User: The target is arsenate reductase from Actinocatenispora sera.

Target sequence: MTSWVPGACTLPTVDQPLRQAEFDDVFAESGRCVERTADTAVRVEFEPAAAVAARLADLAMRECSCCSFFGFTLRMSDGRLLLDVEVPAAHLPVLDALAARATSAIPGARA

Starting nanobody: DVQLVESGGGLVQPGGSLRLSCAASESSVRIRSAAWYRQGPGEQRELVAVISLRGDTFYADSVKGRFTISRDNAKNMVYLLMSNLRPEDTAVYYCNRHDNGPWGQGTQVTVSS

Co-folded model of the target and the binder:
């Protein structure tokens, strides 16, 4: 299982496996698809429910407070719930790992 | 926010075993991913084990091979089976759904000869 390591954070990778599991849970339970929107950006679409949006906002804020290089955008419009994740080019492996975990966790998102 | 409630702690001799239990304080709250942490006297809280909703597990090196985290989704419970306990395992043990809190009261495990 590939994990992202917060290079700018003070916590070792071994100390964040619950956070990774929390992301995996929301991907598996509520994720619909994953798209690479640019070399440095990924978009994940979720079930458009208020509880899902609240979980995503909480997770994104906790990840940003640990790893300041993440850019998260949560868009709620047109009956869709979208999470955009952006990183600087120097952190592409972190984005790659996140995208791989989302693809692995979301049913039917392989390929 | 809903706290998880820890139980099953106690006094045990080195080499002994205990099973800790973790339940939600509200029956309507589903435990998804969860983890056990522990905090010894004067120490910072440290991660012990994680279990994902799907059952994937992670263990700190200090407990690997001795502790087993498990879940019973029908009962909405998470467990920590601790075997071959050592004095350094003495701590208050906490379970949590999130890596930043809120924290329950915990359950004391004391390993003493």
């Amino acid at each position: 299982m590939t994990s992202w390591v917060p290079g700018a954070c003070t916590l070792p990778t071994v100390d964040q496996p619950l956070r990774q599991a929390e992301f995996d849970d929301v991907f598996a339970e509520s994720g619909r698809c994953v798209e690479r929107t640019a070399d440095t950006a990924v978009r994940v679409e979720f079930e458009p429910a208020a509880a899902v949006a609240a979980r995503l906002a909480d997770l994104a804020m906790r990840e940003c407070s640990c790893c300041s290089f993440f850019g998260f955008t949560l868009r709620m419009s047109d009956g869709r719930l979208l999470l955009d994740v952006e990183v600087p080019a120097a952190h592409l492996p972190v984005l790659d790992a996140l995208a791989a975990r989302a693809t692995s966790a979301i049913p039917g998102a392989r390929a | 926010d809903v706290q998880l409630v820890e139980s099953g702690g106690g006094l045990v001799q080195p080499g002994g075993s205990l099973r800790l239990s973790c339940a939600a304080s509200e029956s309507s709250v589903r435990i998804r991913s969860a983890a056990w942490y522990r905090q010894g006297p004067g120490e910072q809280r440290e991660l012990v084990a994680v279990i994902s909703l799907r059952g994937d597990t992670f263990y700190a090196d200090s407990v690997k091979g001795r502790f087993t985290i498990s879940r019973d989704n029908a009962k909405n419970m998470v467990y920590l089976l601790m075997s071959n306990l050592r004095p350094e395992d003495t701590a208050v043990y906490y379970c949590n759904r999130h890596d930043n809190g809120p924290w329950g009261q915990g359950t004391q495990v004391t390993v003493s000869s």

All structures and binding outcomes here are computed, not measured.

With each chain numbered sequentially, what does R54Y+H98Y do?

Reply: It is predicted to diminish binding greatly. In the starting binder, CDR3's His98 hydrogen-bonds to target Glu22, while CDR2's Arg54 only grazes target Asp24. The variant cannot be placed reliably, so neither tyrosine can be singled out. The starting design remains the reference.

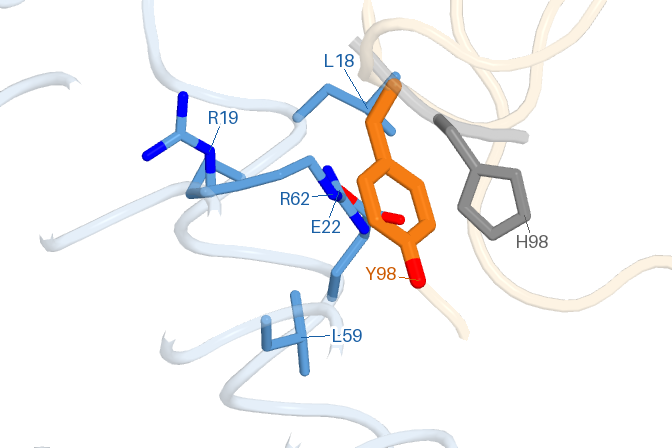
H98Y overlaid on the reference pose near target Glu22 and Arg62, with the old side chain gray, the new one orange and target residues blue. These views use one predicted model apiece and draw its polar contacts as dashes; a bond that most other predictions lack is treated as absent in the text.

User: What about R30K+A34V+S52N?

Reply: Predicted binding is improved, and this becomes the reference. In CDR1, Lys30 forms a salt bridge with target Glu29, where Arg30 had no stable partner; Val34, like alanine, only brushes target Leu18. In CDR2, Asn52 packs against target Ala21, which serine hardly reached. Either new contact could explain the gain.

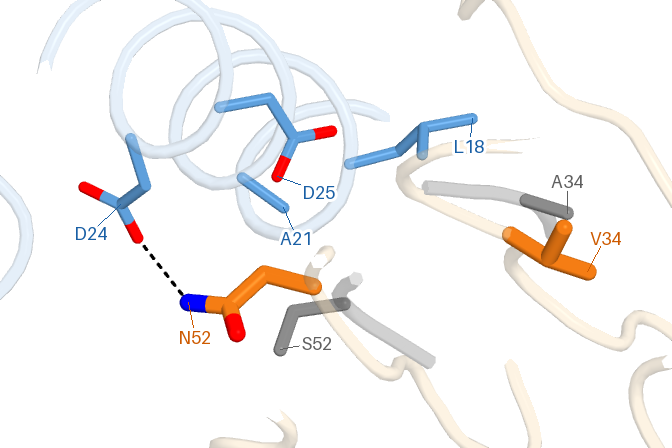
S52N and A34V with target Leu18, Ala21, Asp24 and Asp25.

User: How does A35Y+R54L+D99Y fare?

Reply: It is computed to be highly unfavorable, with no dependable pose. Binder Ala35 sat against target Leu18, Arg54 against target Ala28 and Ala105, and Asp99 paired with target Arg19 and Arg62. Crowding in CDR1 and lost charge pairing in CDR3 are both plausible causes.

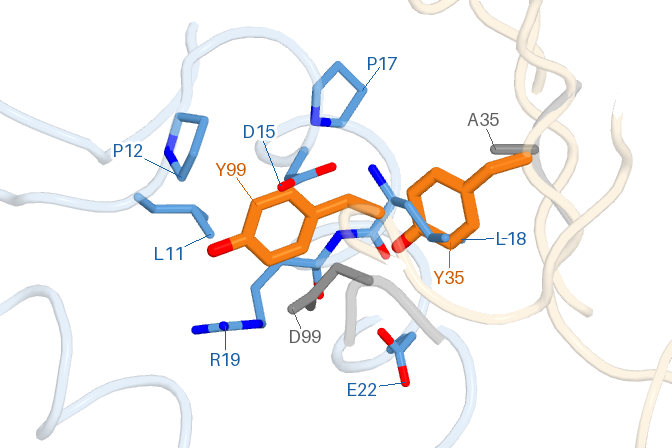
D99Y and A35Y overlaid on the reference pose near target Leu18 and Arg19.

User: And K30N+F58N?

Reply: Predicted binding is reduced. Neutral Asn30 gives up the salt bridge to target Glu29, and CDR2's Asn58 scarcely reaches target Pro17, where phenylalanine packed. Aromatic rings sit well against proline, so both losses may matter.

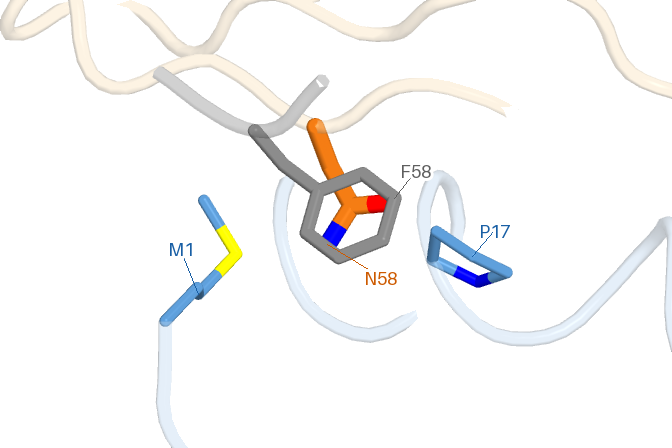
F58N with target Met1 and Pro17.

User: What happens with V34F+H98Y+D99Y?

Reply: This design is predicted to be strongly deleterious. It replaces the side chains that hydrogen-bonded to target Glu22 and paired with target Arg19 and Arg62. Binder Val34 had little target contact, so phenylalanine might instead disturb the nanobody's core, but no trustworthy pose is available to tell.

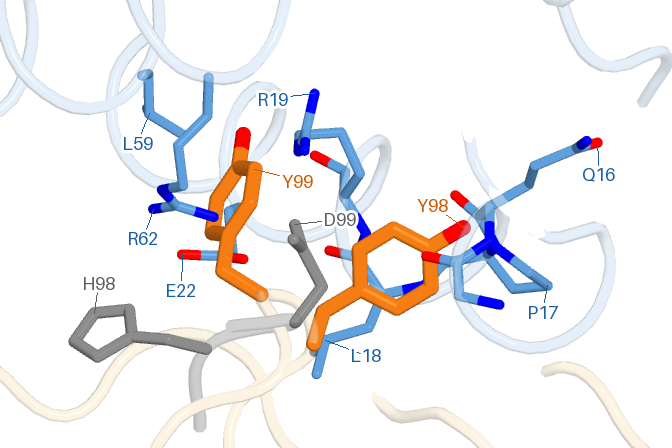
D99Y and H98Y overlaid on the reference pose near target Arg19, Glu22 and Arg62.

User: What does S33N+L53P do?

Reply: Predicted binding is sharply reduced, and the binder's placement becomes uncertain. CDR1's Ser33 and CDR2's Leu53 both made backbone hydrogen bonds to target Asp25. Proline has no amide hydrogen to donate, and asparagine may be too large beside target Ala21.

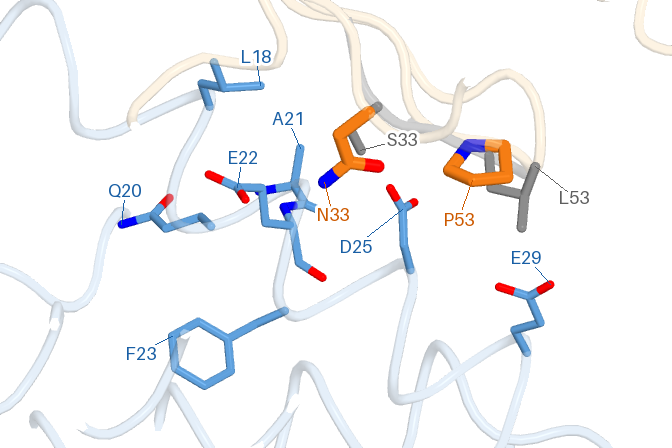
S33N and L53P overlaid on the reference pose near target Ala21, Asp25 and Glu29.

User: And S33A alone?

Reply: It is predicted to boost binding and joins the reference. Serine's side-chain hydrogen bonds to target Asp25 and the Ala21 backbone disappear, but Ala33 keeps its backbone bond to Asp25 and packs against target Ala21 and Glu22. Perhaps the hydroxyl's bonds did not repay the cost of shedding water.

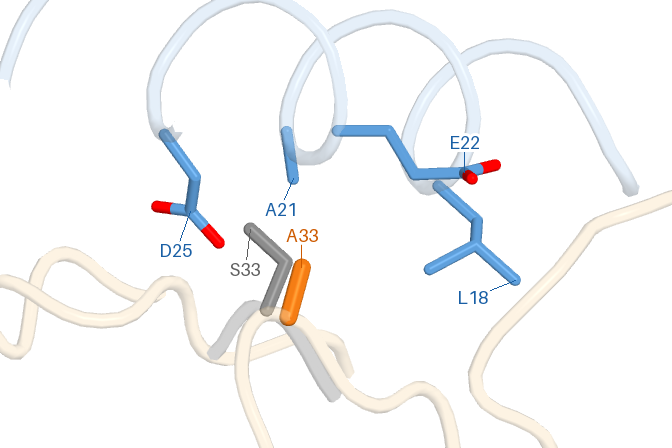
S33A with target Ala21, Glu22 and Asp25.

User: How about R32N+A35G+F58Y?

Reply: The combination is computed to be very unfavorable. In CDR1, Asn32 offers only a hydrogen bond to target Glu29 in place of arginine's salt bridge and packing, and Gly35 lacks the methyl that rested on target Leu18. Tyr58 still meets target Pro17, making the CDR1 substitutions the likelier causes.

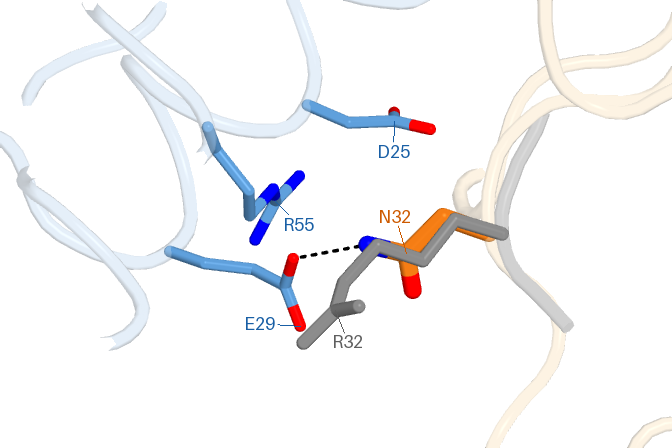
R32N with target Asp25, Glu29 and Arg55.

User: What comes of N52L+R97H?

Reply: It is predicted to diminish binding severely, leaving no credible pose. Binder Asn52 lay against target Ala21, while CDR3's Arg97 only skimmed target Leu18 and Glu22. Those modest contacts do not explain so large a drop.

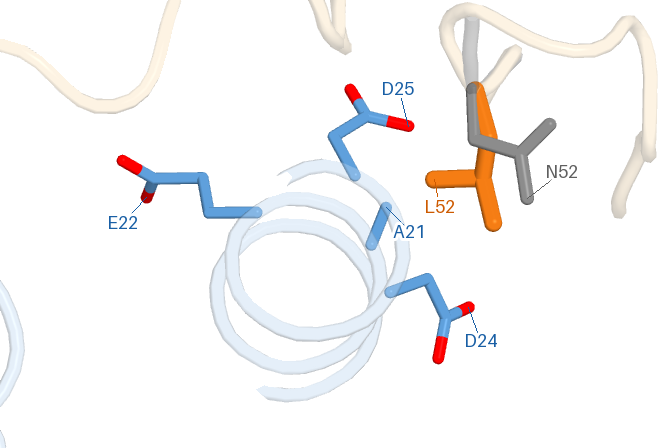
N52L overlaid on the reference pose near target Ala21, Asp24 and Asp25.

User: And R32E+D99E?

Reply: Predicted binding is greatly reduced. Glu32 gains a salt bridge to target Arg55 but loses arginine's packing and its bridge to target Glu29. Glu99 keeps aspartate's pairing with target Arg19 and Arg62, which suggests that the charge reversal at binder position 32 is the costlier substitution.

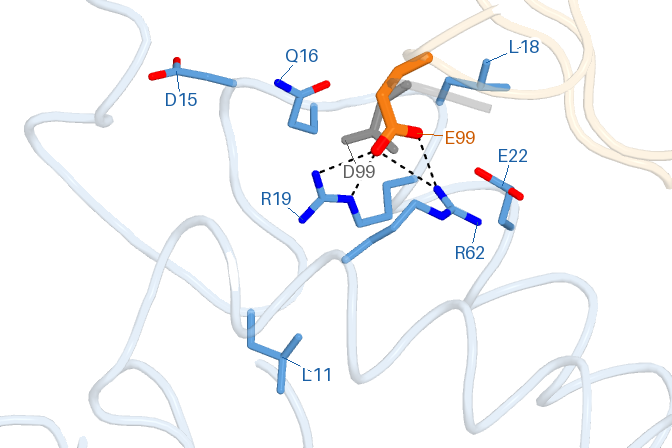
D99E with target Arg19, Glu22 and Arg62.

User: What does A33L do?

Reply: It is predicted to be strongly deleterious, and no reliable pose emerges. Binder Ala33 fitted against target Ala21 and Glu22, its backbone bonded to target Asp25. So close to the target helix, there is probably no room for leucine.

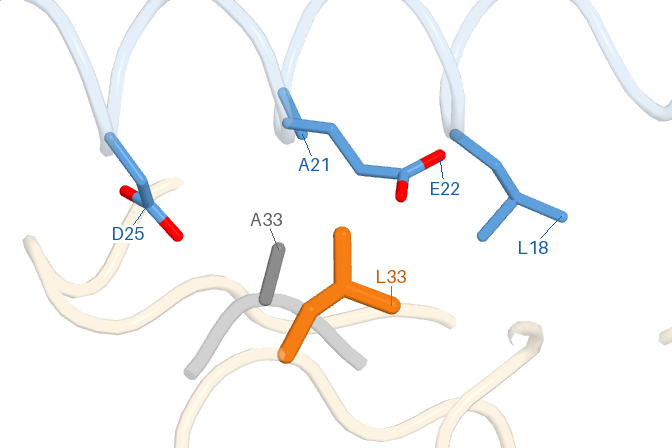
A33L with target Ala21, Glu22 and Asp25.

User: How does A35Y+N100Y compare?

Reply: It is computed to be unfavorable. Tyr35 trades alanine's packing on target Leu18 for packing and a hydrogen bond with target Glu22, while CDR3's Tyr100 meets target Arg62 as asparagine did. The pose shifts, and binder Leu47 and Val50 lose target Pro17, possibly because of the added bulk at position 35.

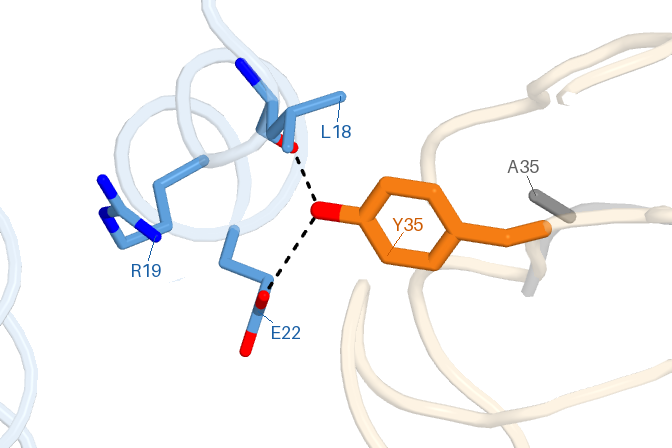
A35Y with target Leu18, Arg19 and Glu22.

User: What about D99E+G101A?

Reply: The pair is predicted to be beneficial and is carried into the reference. Glu99 retains the salt bridges to target Arg19 and Arg62, its packing moving from target Leu18 and Arg19 to Asp15. Binder Asn52 gains a hydrogen bond to target Asp24, while His98 loses its bond to target Glu22. Ala101, like glycine, has no lasting target contact but might stiffen CDR3, so the credit cannot be assigned.

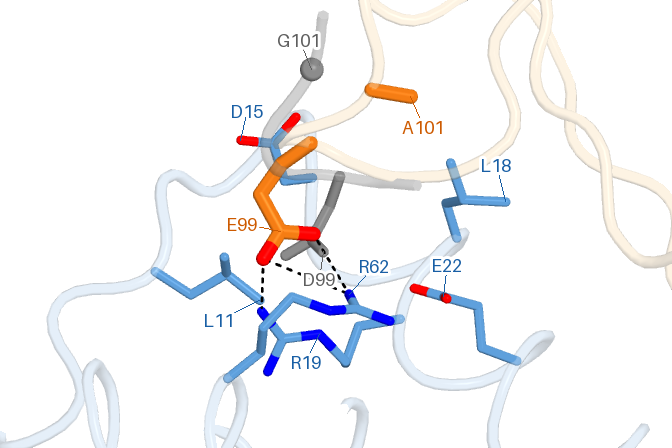
D99E and G101A with target Asp15, Arg19 and Arg62.

User: And A33P+N52K+N100I?

Reply: Predicted binding is drastically reduced, with no clear placement. Pro33 may break the backbone bond to target Asp25, and Lys52 may be too long for asparagine's spot against target Ala21 and Asp24. Binder Asn100 had only a glancing contact with target Arg62 to lose.

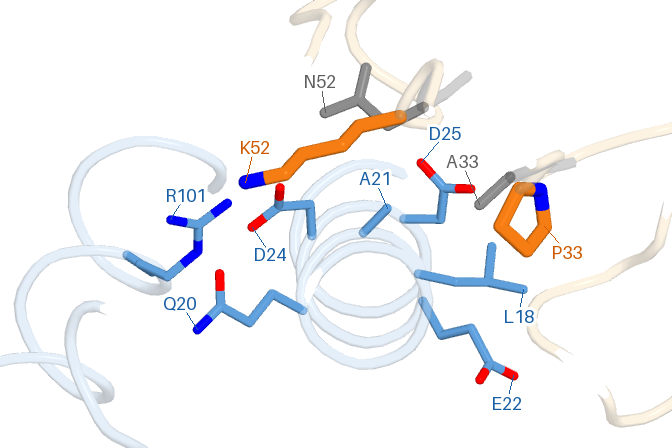
A33P and N52K overlaid on the reference pose near target Ala21, Asp24 and Asp25.

User: What is the effect of E99W?

Reply: It is predicted to diminish binding. Tryptophan spreads across target Leu11, Asp15, Arg19, Arg62 and Cys66 and adds a backbone hydrogen bond to target Glu22, but forfeits glutamate's salt bridges. Beside these arginines, negative charge appears to be worth more than broad packing.

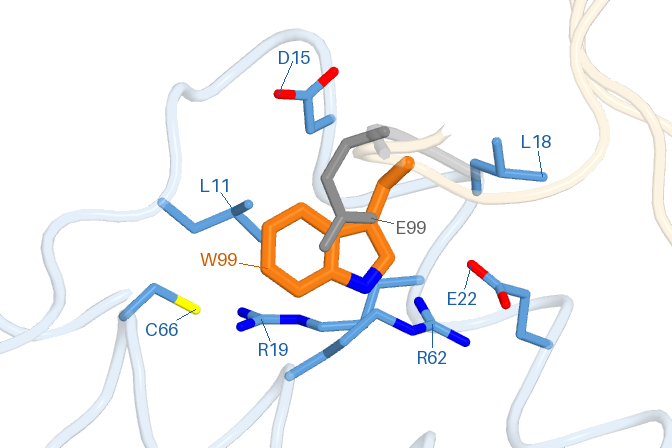
E99W with target Leu11, Asp15, Arg19, Arg62 and Cys66.

User: How does R32Y+L53S+F58Y fare?

Reply: It is computed to be highly unfavorable. Tyr32 preserves packing against target Glu29 and Arg55 but cannot form the Glu29 salt bridge. Ser53 keeps the backbone bond to target Asp25 and adds a side-chain bond, yet loses leucine's packing there and on Glu29. Tyr58 stays on target Pro17, so the losses around Glu29 probably dominate.

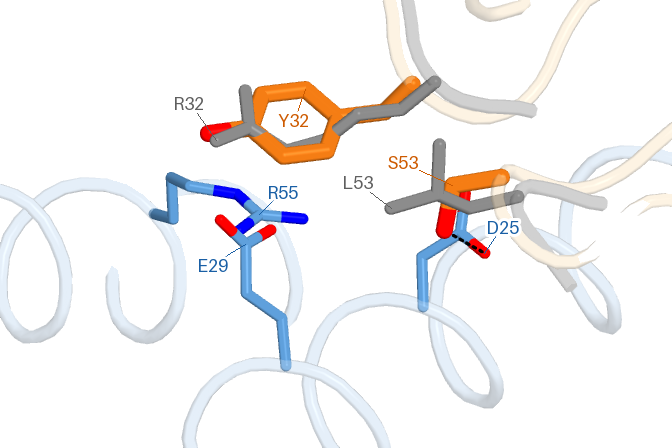
R32Y and L53S with target Asp25, Glu29 and Arg55.

User: What about R54Y+F58D?

Reply: Predicted binding is reduced. Tyr54 stays against target Ala28 but swaps arginine's contacts with target Ala105 and the Ser104 backbone for packing on target Glu29 and a bond to its backbone. Asp58 leaves target Pro17 and merely brushes Met1, again suggesting that a ring helps here, though either substitution could be responsible.

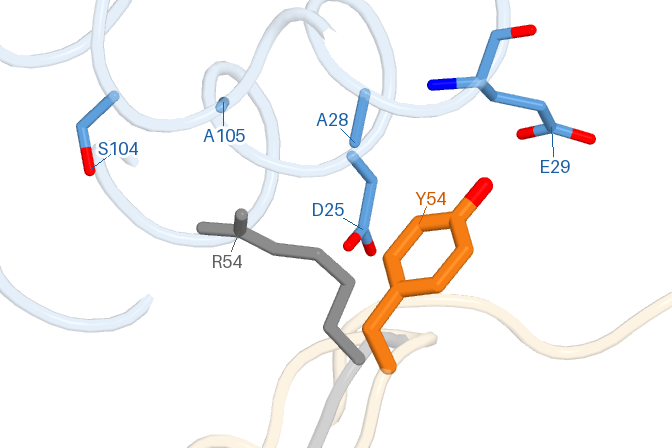
R54Y with target Ala28, Glu29, Ser104 and Ala105.

User: Which design is best overall?

Reply: The one carrying R30K+S33A+A34V+S52N+D99E+G101A, whose predicted binding is greatly improved over the start, with a confidently modelled interface.

Its sequence: DVQLVESGGGLVQPGGSLRLSCAASESSVKIRAVAWYRQGPGEQRELVAVINLRGDTFYADSVKGRFTISRDNAKNMVYLLMSNLRPEDTAVYYCNRHENAPWGQGTQVTVSS

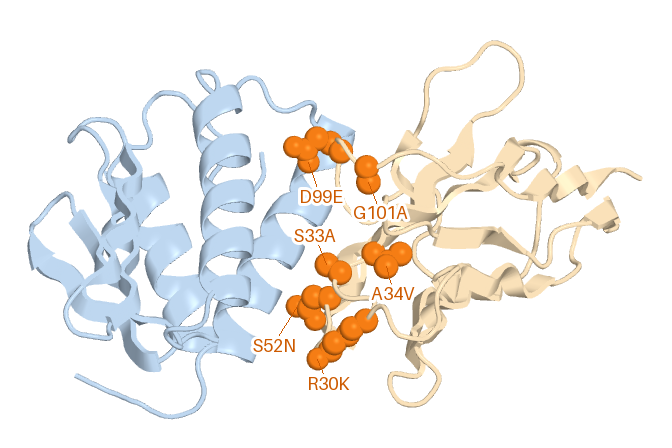
The whole final complex, with the target pale blue, the binder pale orange and side chains that differ from the start as orange spheres.

User: What does this target want from a binder?

Reply: The predictions favor complementary charges: Lys30 and Arg32 toward target Glu29, and an acidic residue at binder position 99 toward target Arg19 and Arg62. They also favor small side chains against the target helix, with Ala33 on target Ala21 and Ala35 on target Leu18, and intact backbone bonds from binder positions 33 and 53 to target Asp25.

In CDR2, the favored design sets polar Asn52 by target Asp24, nonpolar Leu53 along target Asp25 and Glu29, and long Arg54 by target Ala28 and Ser104. An aromatic residue at binder position 58 joins Leu47 and Val50 around target Pro17.

The clearest things to avoid, each tested alone, are leucine's bulk at binder position 33 and trading the acid at 99 for tryptophan. Combined substitutions also argue, less directly, against removing the positive charge at 32 or the ring at 58, glycine or tyrosine at 35, and proline at 33 or 53.